Shaping a nanobody against an archaeal PRC-barrel protein

The starting design was a nanobody that set all three of its binding loops, CDR1 to CDR3, against a PRC-barrel domain-containing protein from Archaea. Every structure and outcome here was computed, so statements about binding are predictions rather than measurements.

Target sequence: MLNTKNLNSVQGLSVYTDAGEFFGIIEEAILHTNKVDSWKVKATTRSYLSRAMPGAKGVILPHHHIKAIGDVVIISRAAAPIMTEE

Starting design: QVQLVESGGGLVQPGGSLRLSCAASGSISSENIMGWYRQAPGKQRELVAHITPYGSAEYADSVKGRFTISRDNAKNTVYLQMNSLKPEDTAVYYCNESPLGVYFDSGLGGLGYGSWGQGTQVTVSS

Here is the predicted structure of the unmutated complex.
Amino acid sequence: MLNTKNLNSVQGLSVYTDAGEFFGIIEEAILHTNKVDSWKVKATTRSYLSRAMPGAKGVILPHHHIKAIGDVVIISRAAAPIMTEE
Amino acid sequence: QVQLVESGGGLVQPGGSLRLSCAASGSISSENIMGWYRQAPGKQRELVAHITPYGSAEYADSVKGRFTISRDNAKNTVYLQMNSLKPEDTAVYYCNESPLGVYFDSGLGGLGYGSWGQGTQVTVSS
Repeated sequence: MLNTKNLNSVQGLSVYTDAGEFFGIIEEAILHTNKVDSWKVKATTRSYLSRAMPGAKGVILPHHHIKAIGDVVIISRAAAPIMTEE
Repeated sequence: QVQLVESGGGLVQPGGSLRLSCAASGSISSENIMGWYRQAPGKQRELVAHITPYGSAEYADSVKGRFTISRDNAKNTVYLQMNSLKPEDTAVYYCNESPLGVYFDSGLGGLGYGSWGQGTQVTVSS
């Protein structure tokens, strides 16, 4: 059986990097023309986003950075903001 | 490493128009978000507009209806058309390329990650 996901079932899922870091929470999808363009990922108190980008409410994550959508969402660590200037 | 070069800034009277350009040296991934930020003297850098790889654009409330961001992937260039300019638009404008965009909210959206240009001065003065 194929594992089909409704957009409603992806909203609210935890996002982790492929290094296991809690990144944020899926808020909604952004569609463009006939495709999922990107995702709004909100920051939470303990998320990577809150540490890397203090004061930010969240980020727009282009869809191609998503590696997997299952019980959680996995993204490439390379897409995550760097906490120091390197 | 991507190098970004802004151009098109200058001195203009209130109500005037300017078109900023940001050209990338080397290859830009068509999969990244391009944006324009600005920083006025004594203020924090703020997000003005950004555009996704597929052309979805978002704008700060202060510039909606007056500014338009666009991109030409064949030329590795992003543009900011600024119309109906006001003195409060005076700032150094920076081009940004990043794997992620930031939310617009009623507050700050400026964040120091990704690749940045050196900036172009826009001055709106009577």

Residues are numbered sequentially along each chain, not by an antibody scheme. CDR3 lay along a target strand, with its Gly101 and Tyr103 making backbone hydrogen bonds to target Ile60 and Gly58. In CDR2, Thr52 and Tyr54 met target Asp37, while Glu31 of CDR1 rested against target His64 in a short helix.

The first step, Y103I+L111M, increased predicted affinity. At binder position 103, isoleucine gave up tyrosine's hydrogen bond to target Glu27, but still covered target Gly58 to Ile60 and added a backbone bond to target Lys57. Its branched side chain may favor strand pairing. Binder Met111 made no lasting contact, though the swaps were not tested separately. Both entered the running best, the design on which each new step was built.

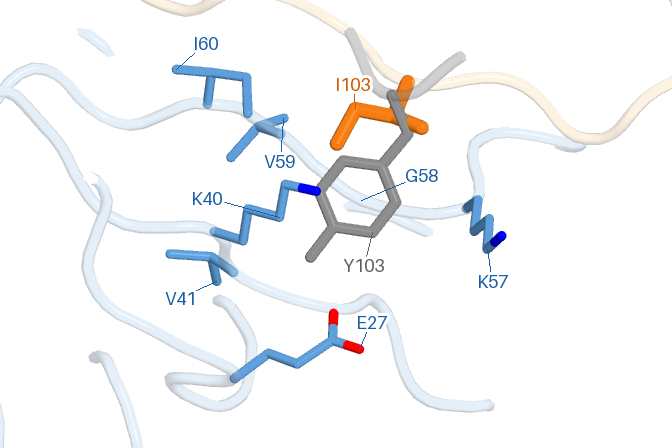
Y103I beside target Glu27 and Lys57 to Ile60, with the old side chain gray, the new one orange and target residues blue. These views use one predicted model apiece and draw its polar contacts as dashes; the text counts only contacts that most of the models share.

With S30L+P99G+G101H, the modelled interaction got weaker, and the swaps were dropped. Binder Gly99 kept the backbone bond to target His65 but lost proline's packing against target His65 and Ala79, and may have loosened the loop. Binder position 30 stayed off the target, and position 101 kept its backbone bond.

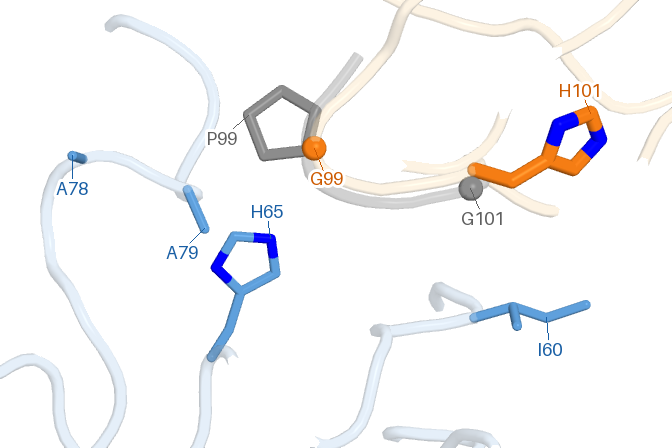
P99G and G101H near target Ile60, His65 and Ala79.

Y54W+G101E came out behind in the prediction and was set aside. In the running best, binder Tyr54 reached from target Asp37 to His64 and hydrogen-bonded to that histidine. Tryptophan lay against target Lys35 and Asp37 and bonded through its backbone to target His32, perhaps a poor exchange for the His64 link. Binder Glu101 added no contact.

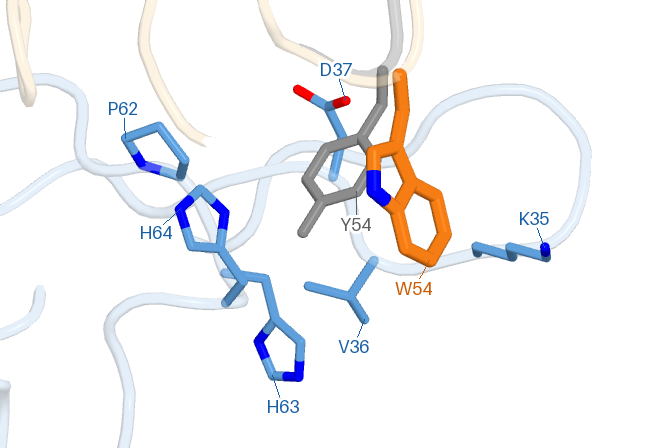
Y54W among target Lys35, Asp37 and His64.

The single swap T52D was predicted to impair binding severely and was rejected. Binder Thr52 had touched and hydrogen-bonded to target Asp37. The variant could not be placed reliably, so its contacts are unknown, but replacing a hydroxyl with a carboxylate probably set two negative charges together.

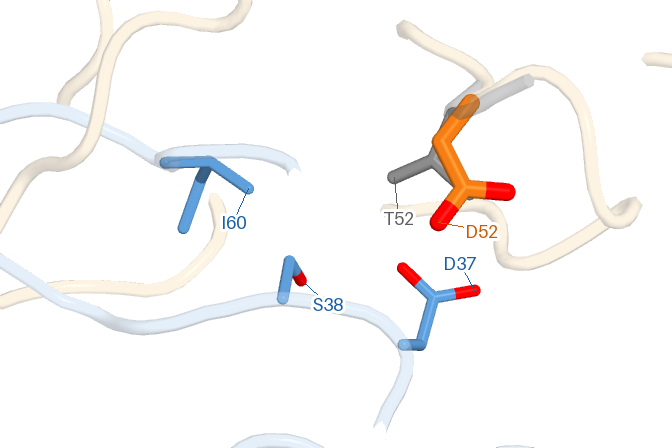
T52D laid onto the earlier design's pose, near target Asp37, Ser38 and Ile60.

P53W+Y54R decreased predicted affinity, leaving the running best unchanged. Binder Pro53 had nestled against target Pro62 and His64, whereas tryptophan found no stable partner. Binder Arg54 lost the bonds to target His64 and brought its positive charge close to target Lys35. Either swap could have contributed.

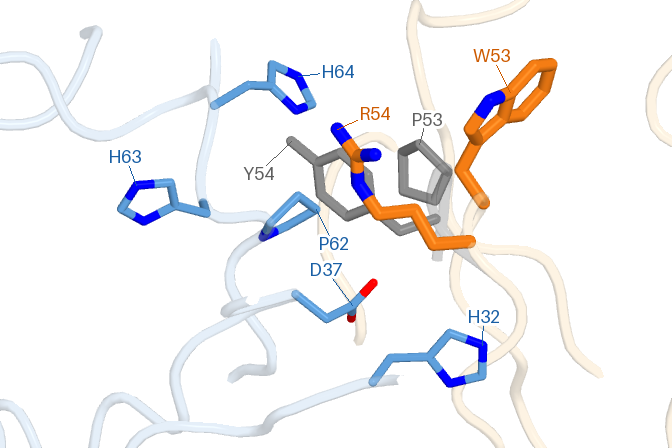
Y54R and P53W near target Asp37, Pro62 and His64.

E31I+S56R+G101T came out ahead in the prediction. Binder Ile31 lay against both target His64 and His65, where glutamate had reached only the former, and its backbone bond moved to His65. Binder Arg56 kept serine's contacts with target His32 and Asp37 and extended to Ile30. In CDR3, Thr101 preserved the strand pairing and Val102 gained contact with target Ala56. Broader packing plausibly explains the gain, and all three swaps were carried forward.

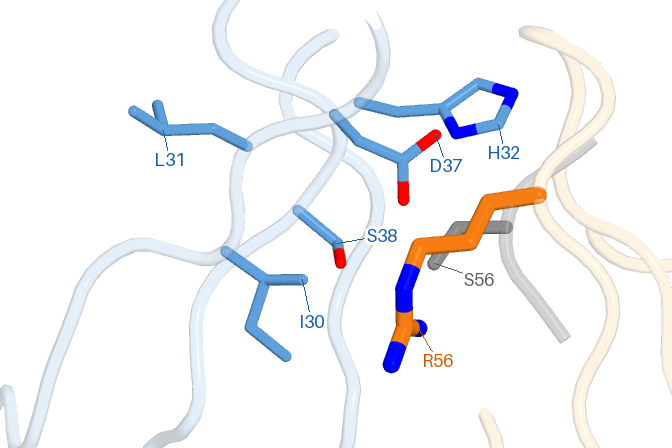
S56R beside target Ile30, His32 and Asp37.

R56Y+I103D+Y113S was expected to hurt binding and was discarded. Binder Asp103 formed a salt bridge with target Lys40, but no longer covered target Val59 and Ile60 or bonded to Lys57. Binder Tyr56 lost contact with target Asp37, and binder Ser113 lost tyrosine's hold on target Ala79 to Pro81. The new charge pair apparently could not repay these losses.

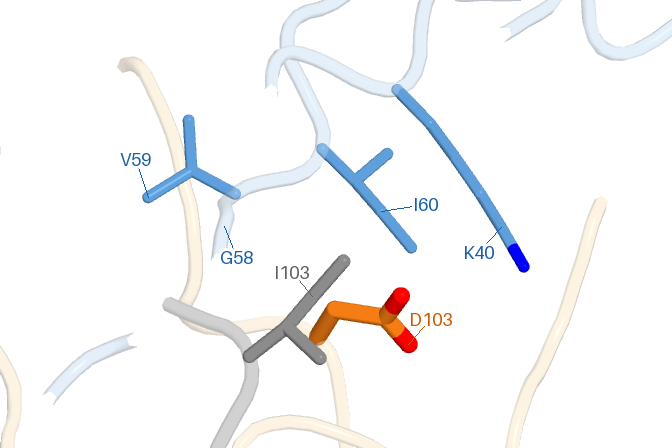
I103D with target Lys40 and Gly58 to Ile60.

After P53Y+L100F+Y113W, the modelled interaction was much weaker, and none of the swaps was kept. Binder Phe100 touched more than leucine had, adding target Phe23, Ala79 and Pro81, while binder Trp113 met target Met53 and Pro81. However, binder Tyr53 left target Pro62 and His64, and binder Ile31 came away from the helix. Disruption there may have outweighed the added hydrophobic contact.

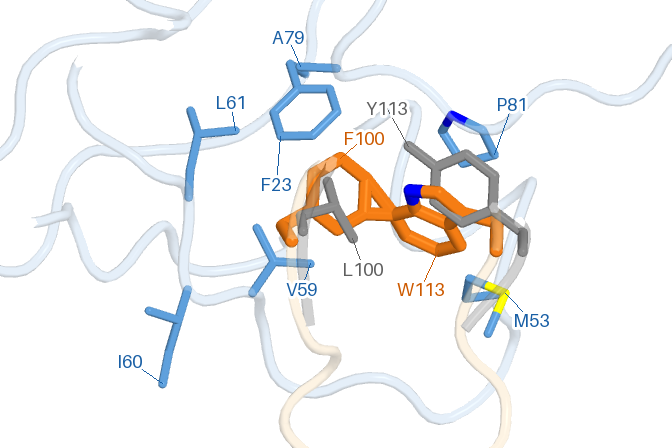
L100F and Y113W among target Phe23, Met53, Val59, Leu61 and Pro81.

P53W+F104Y fell far behind in the prediction and was also dropped. Binder Tyr104 sat against target Gly55 and Ala56 just as phenylalanine had. Binder Trp53 again lost proline's contacts, and CDR1 residues Ile31 and Asn32 let go of target His65, which makes the proline swap the likelier cause.

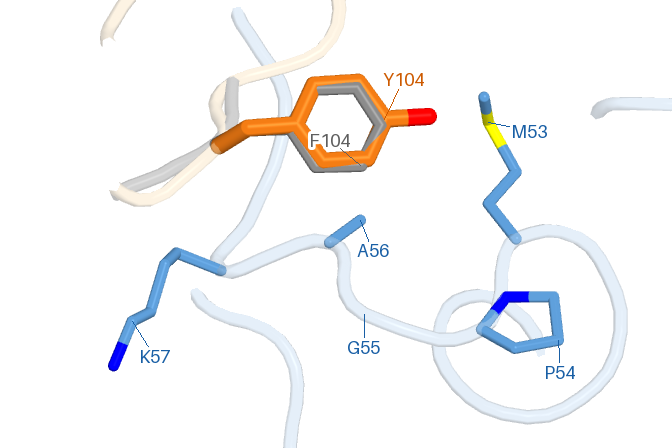
F104Y beside the target loop at Gly55 and Ala56.

I31L+T101V left predicted affinity about the same, so the running best stood. Binder Leu31 retained target His64 but not His65, and binder Val101 kept the backbone bond to target Ile60. Binder Tyr54 gained a bond to the backbone of target His64, possibly offsetting the loss.

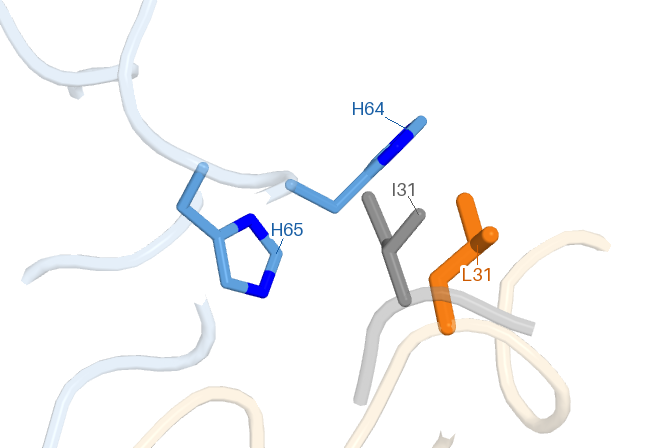
I31L next to target His64 and His65.

P99N was predicted to impair binding and was not retained. The binder's new asparagine still touched target His65 and Ala79, but exchanged the backbone bond to His65 for a bond to the backbone of target Ala78. Binder Ile31 also lost its bond to target His65. As the earlier glycine variant suggested, proline's rigid ring may help organize this region.

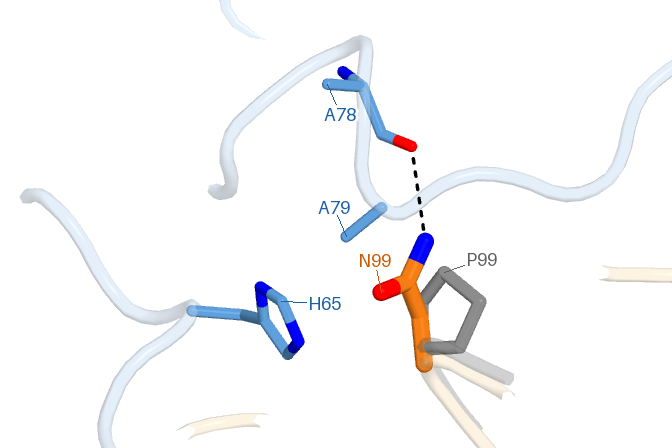
P99N near target His65, Ala78 and Ala79.

With N32T+T101S+Y113W, predicted affinity decreased and the running best held. Binder Thr32 lacked asparagine's hydrogen bond to target His65, and binder Ile31 and Pro99 each lost an interaction with that histidine. Binder Trp113 reached target Met53 but gave up the bond to target Ala79, while binder Ser101 kept the strand pairing. The thinner contact around His65 is a plausible cause.

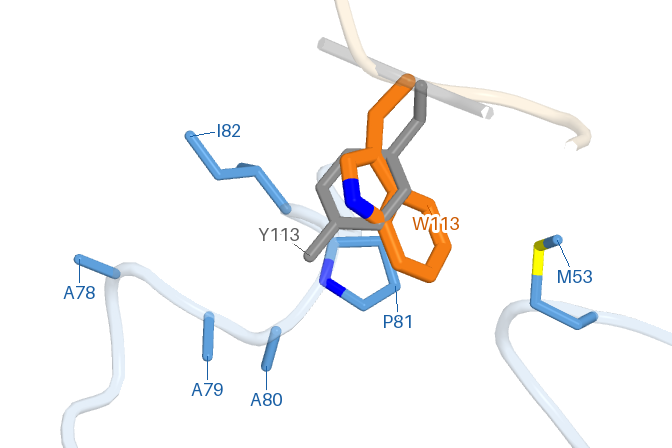
Y113W with target Met53 and Ala78 to Ile82.

P53L+G55L greatly weakened the modelled interaction and was rejected. Binder position 55 only grazed target His32 with either residue. Binder Leu53 lost proline's seat on target Pro62 and His64, and CDR1 rearranged, with Asn32 moving onto those residues as Ile31 left the helix. Larger side chains seemed unable to fit where proline did.

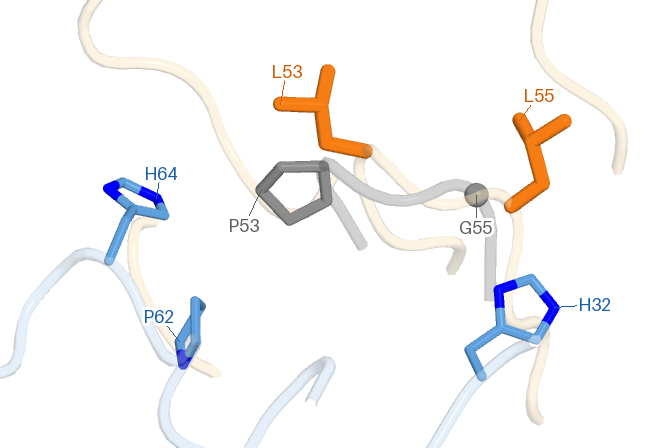
P53L and G55L near target His32, Pro62 and His64.

S30L+I33V+Y113R came out roughly level in the prediction and was not adopted. Binder Leu30 skimmed target His64 as serine had, and binder Val33 preserved the contact with target Pro62. Binder Arg113 left target Ala79 to Pro81 and scarcely reached Thr84 and Glu86, but binder Met111 moved onto target Pro81, which may have compensated.

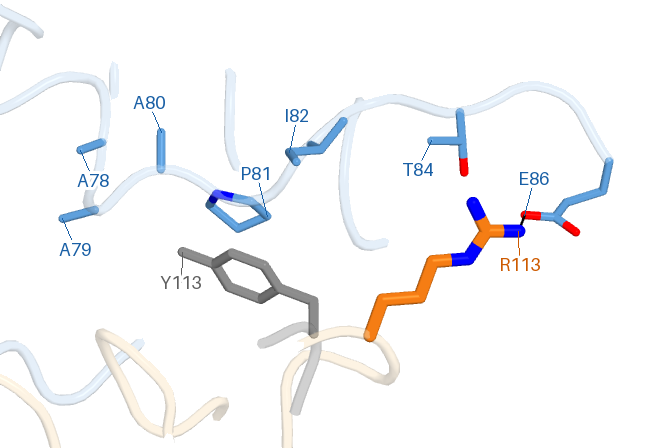
Y113R near target Ala79, Pro81, Thr84 and Glu86.

F104T increased predicted affinity by a large margin and joined the running best. Binder Phe104 had leaned on target Gly55 and Ala56, whereas threonine only brushed that loop, so its own contacts do not explain the gain. Elsewhere, binder Met111 settled onto target Met53 and Gly55, binder Leu100 traded target Leu61 for Pro81, and binder Pro99 lost its backbone bond to target His65. Removing the bulky ring may have let CDR3 fit better as a whole.

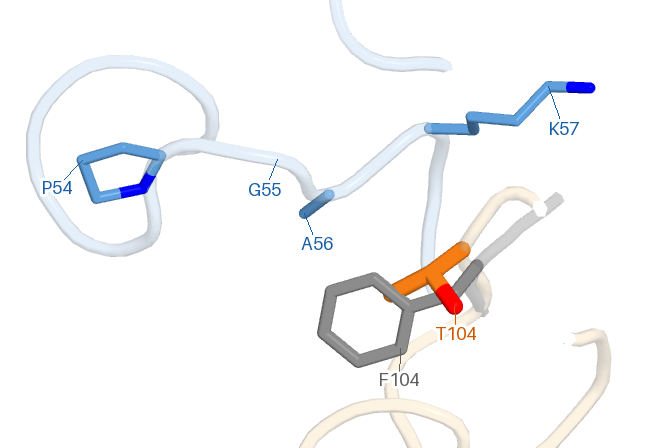
F104T beside target Pro54 to Lys57.

Y54T+M111E was expected to hurt binding and was set aside. Binder Thr54 hydrogen-bonded to target Asp37 but lost tyrosine's reach to target Lys35, His63 and His64. Binder Glu111 lost methionine's contact with target Met53 and Gly55, a patch that probably offers little to a charge. Binder Arg56 gained a salt bridge to target Asp37 and a hydrogen bond to Ser38, apparently too little in return.

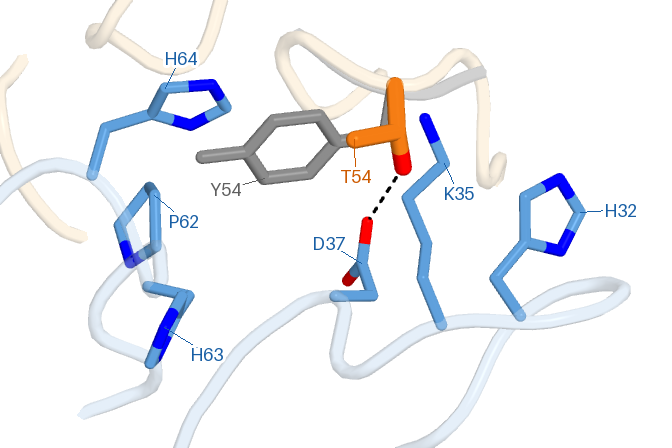
Y54T among target Lys35, Asp37, His63 and His64.

With Y54K+I103H, predicted affinity fell sharply, and both swaps were dropped. Binder Lys54 bonded to the backbone of target Val36 and still touched target His64, but lacked tyrosine's hydrogen bonds to that histidine. Binder His103 kept the strand pairing while its packing shifted from target Lys40 to Lys57, and binder Met111 lifted off target Met53 and Gly55. Losses in both loops may have added up.

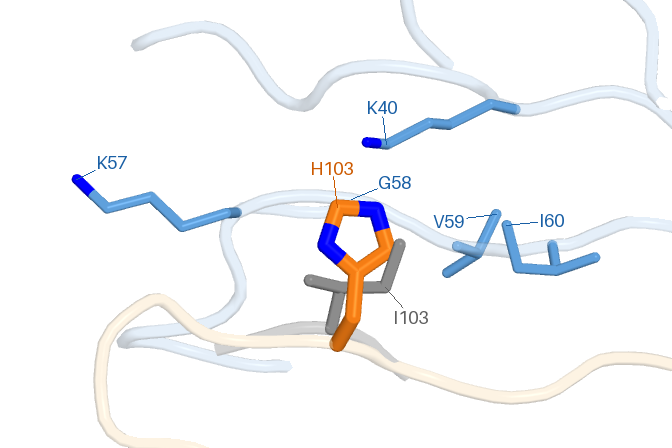
I103H with target Lys40 and Lys57 to Ile60.

I33P+Y54F+V102A came out far behind in the prediction and was discarded. Without tyrosine's hydroxyl, binder Phe54 stayed on target Lys35 and Asp37 but lost His63 and His64. Binder Ala102 hardly reached target Met53 and Ala56, which valine had covered. Binder Pro33 still met target Pro62, though binder Pro53 no longer did. The result is consistent with a role for the hydroxyl, but any of the three swaps could share the blame.

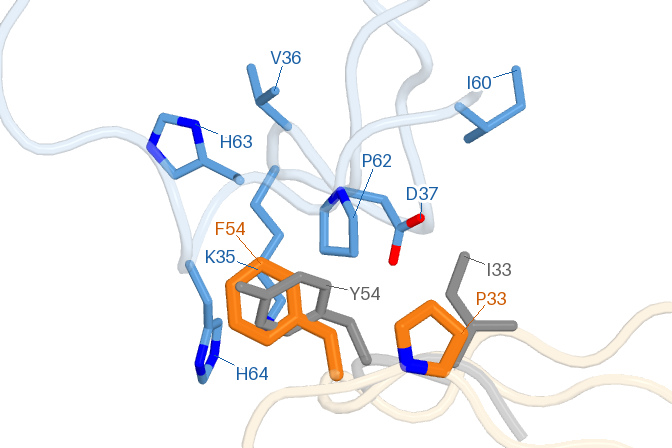
Y54F and I33P near target Lys35, Asp37, Pro62 and His64.

D105Y weakened the modelled interaction and was not kept. Binder Asp105 had formed a salt bridge with target Lys57, whereas tyrosine merely lay against that lysine. A neutral ring was apparently no substitute for the opposite charge.

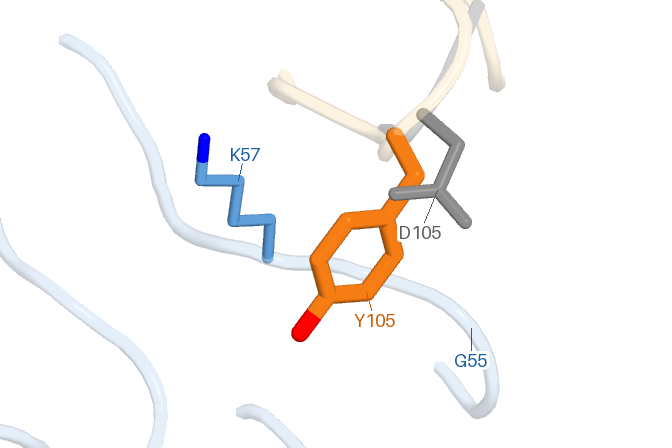
D105Y beside target Gly55 and Lys57.

The overall best design carried E31I+S56R+G101T+Y103I+F104T+L111M. Its interface was modelled with confidence, and its predicted affinity was far above that of the starting design.

Final design: QVQLVESGGGLVQPGGSLRLSCAASGSISSINIMGWYRQAPGKQRELVAHITPYGRAEYADSVKGRFTISRDNAKNTVYLQMNSLKPEDTAVYYCNESPLTVITDSGLGGMGYGSWGQGTQVTVSS

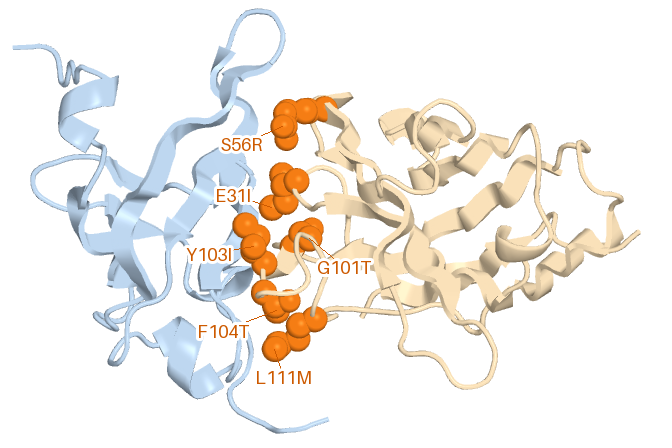
The whole final complex, with the target pale blue, the binder pale orange and the side chains that differ from the start as orange spheres.

Against this target, the predictions favor a CDR3 whose backbone pairs with the strand from target Lys57 to Ile60. Small branched residues suit that stretch: threonine or valine at binder position 101, valine at 102 and isoleucine at 103. Threonine is strongly preferred to phenylalanine at binder position 104, the only gain traced to a single swap, and an acid at 105 complements target Lys57. Binder Leu100, Met111 and Tyr113 cover the nonpolar surface around target Met53, Val59 and Pro81, although position 113 showed some tolerance.

At the helix bearing target His64 and His65, the predictions favor an aliphatic residue at binder position 31, asparagine at 32, prolines at 53 and 99, and a tyrosine at 54 that spans from target Asp37 to His64. Beside target Asp37 they favor the neutral hydroxyl of binder Thr52 and the long, basic Arg56. They argue against an acid at binder position 52, a larger side chain at 53, and trading established packing for a new salt bridge. Most of these preferences came from combined swaps, so they are firmest at binder positions 52, 99, 104 and 105, which were changed alone.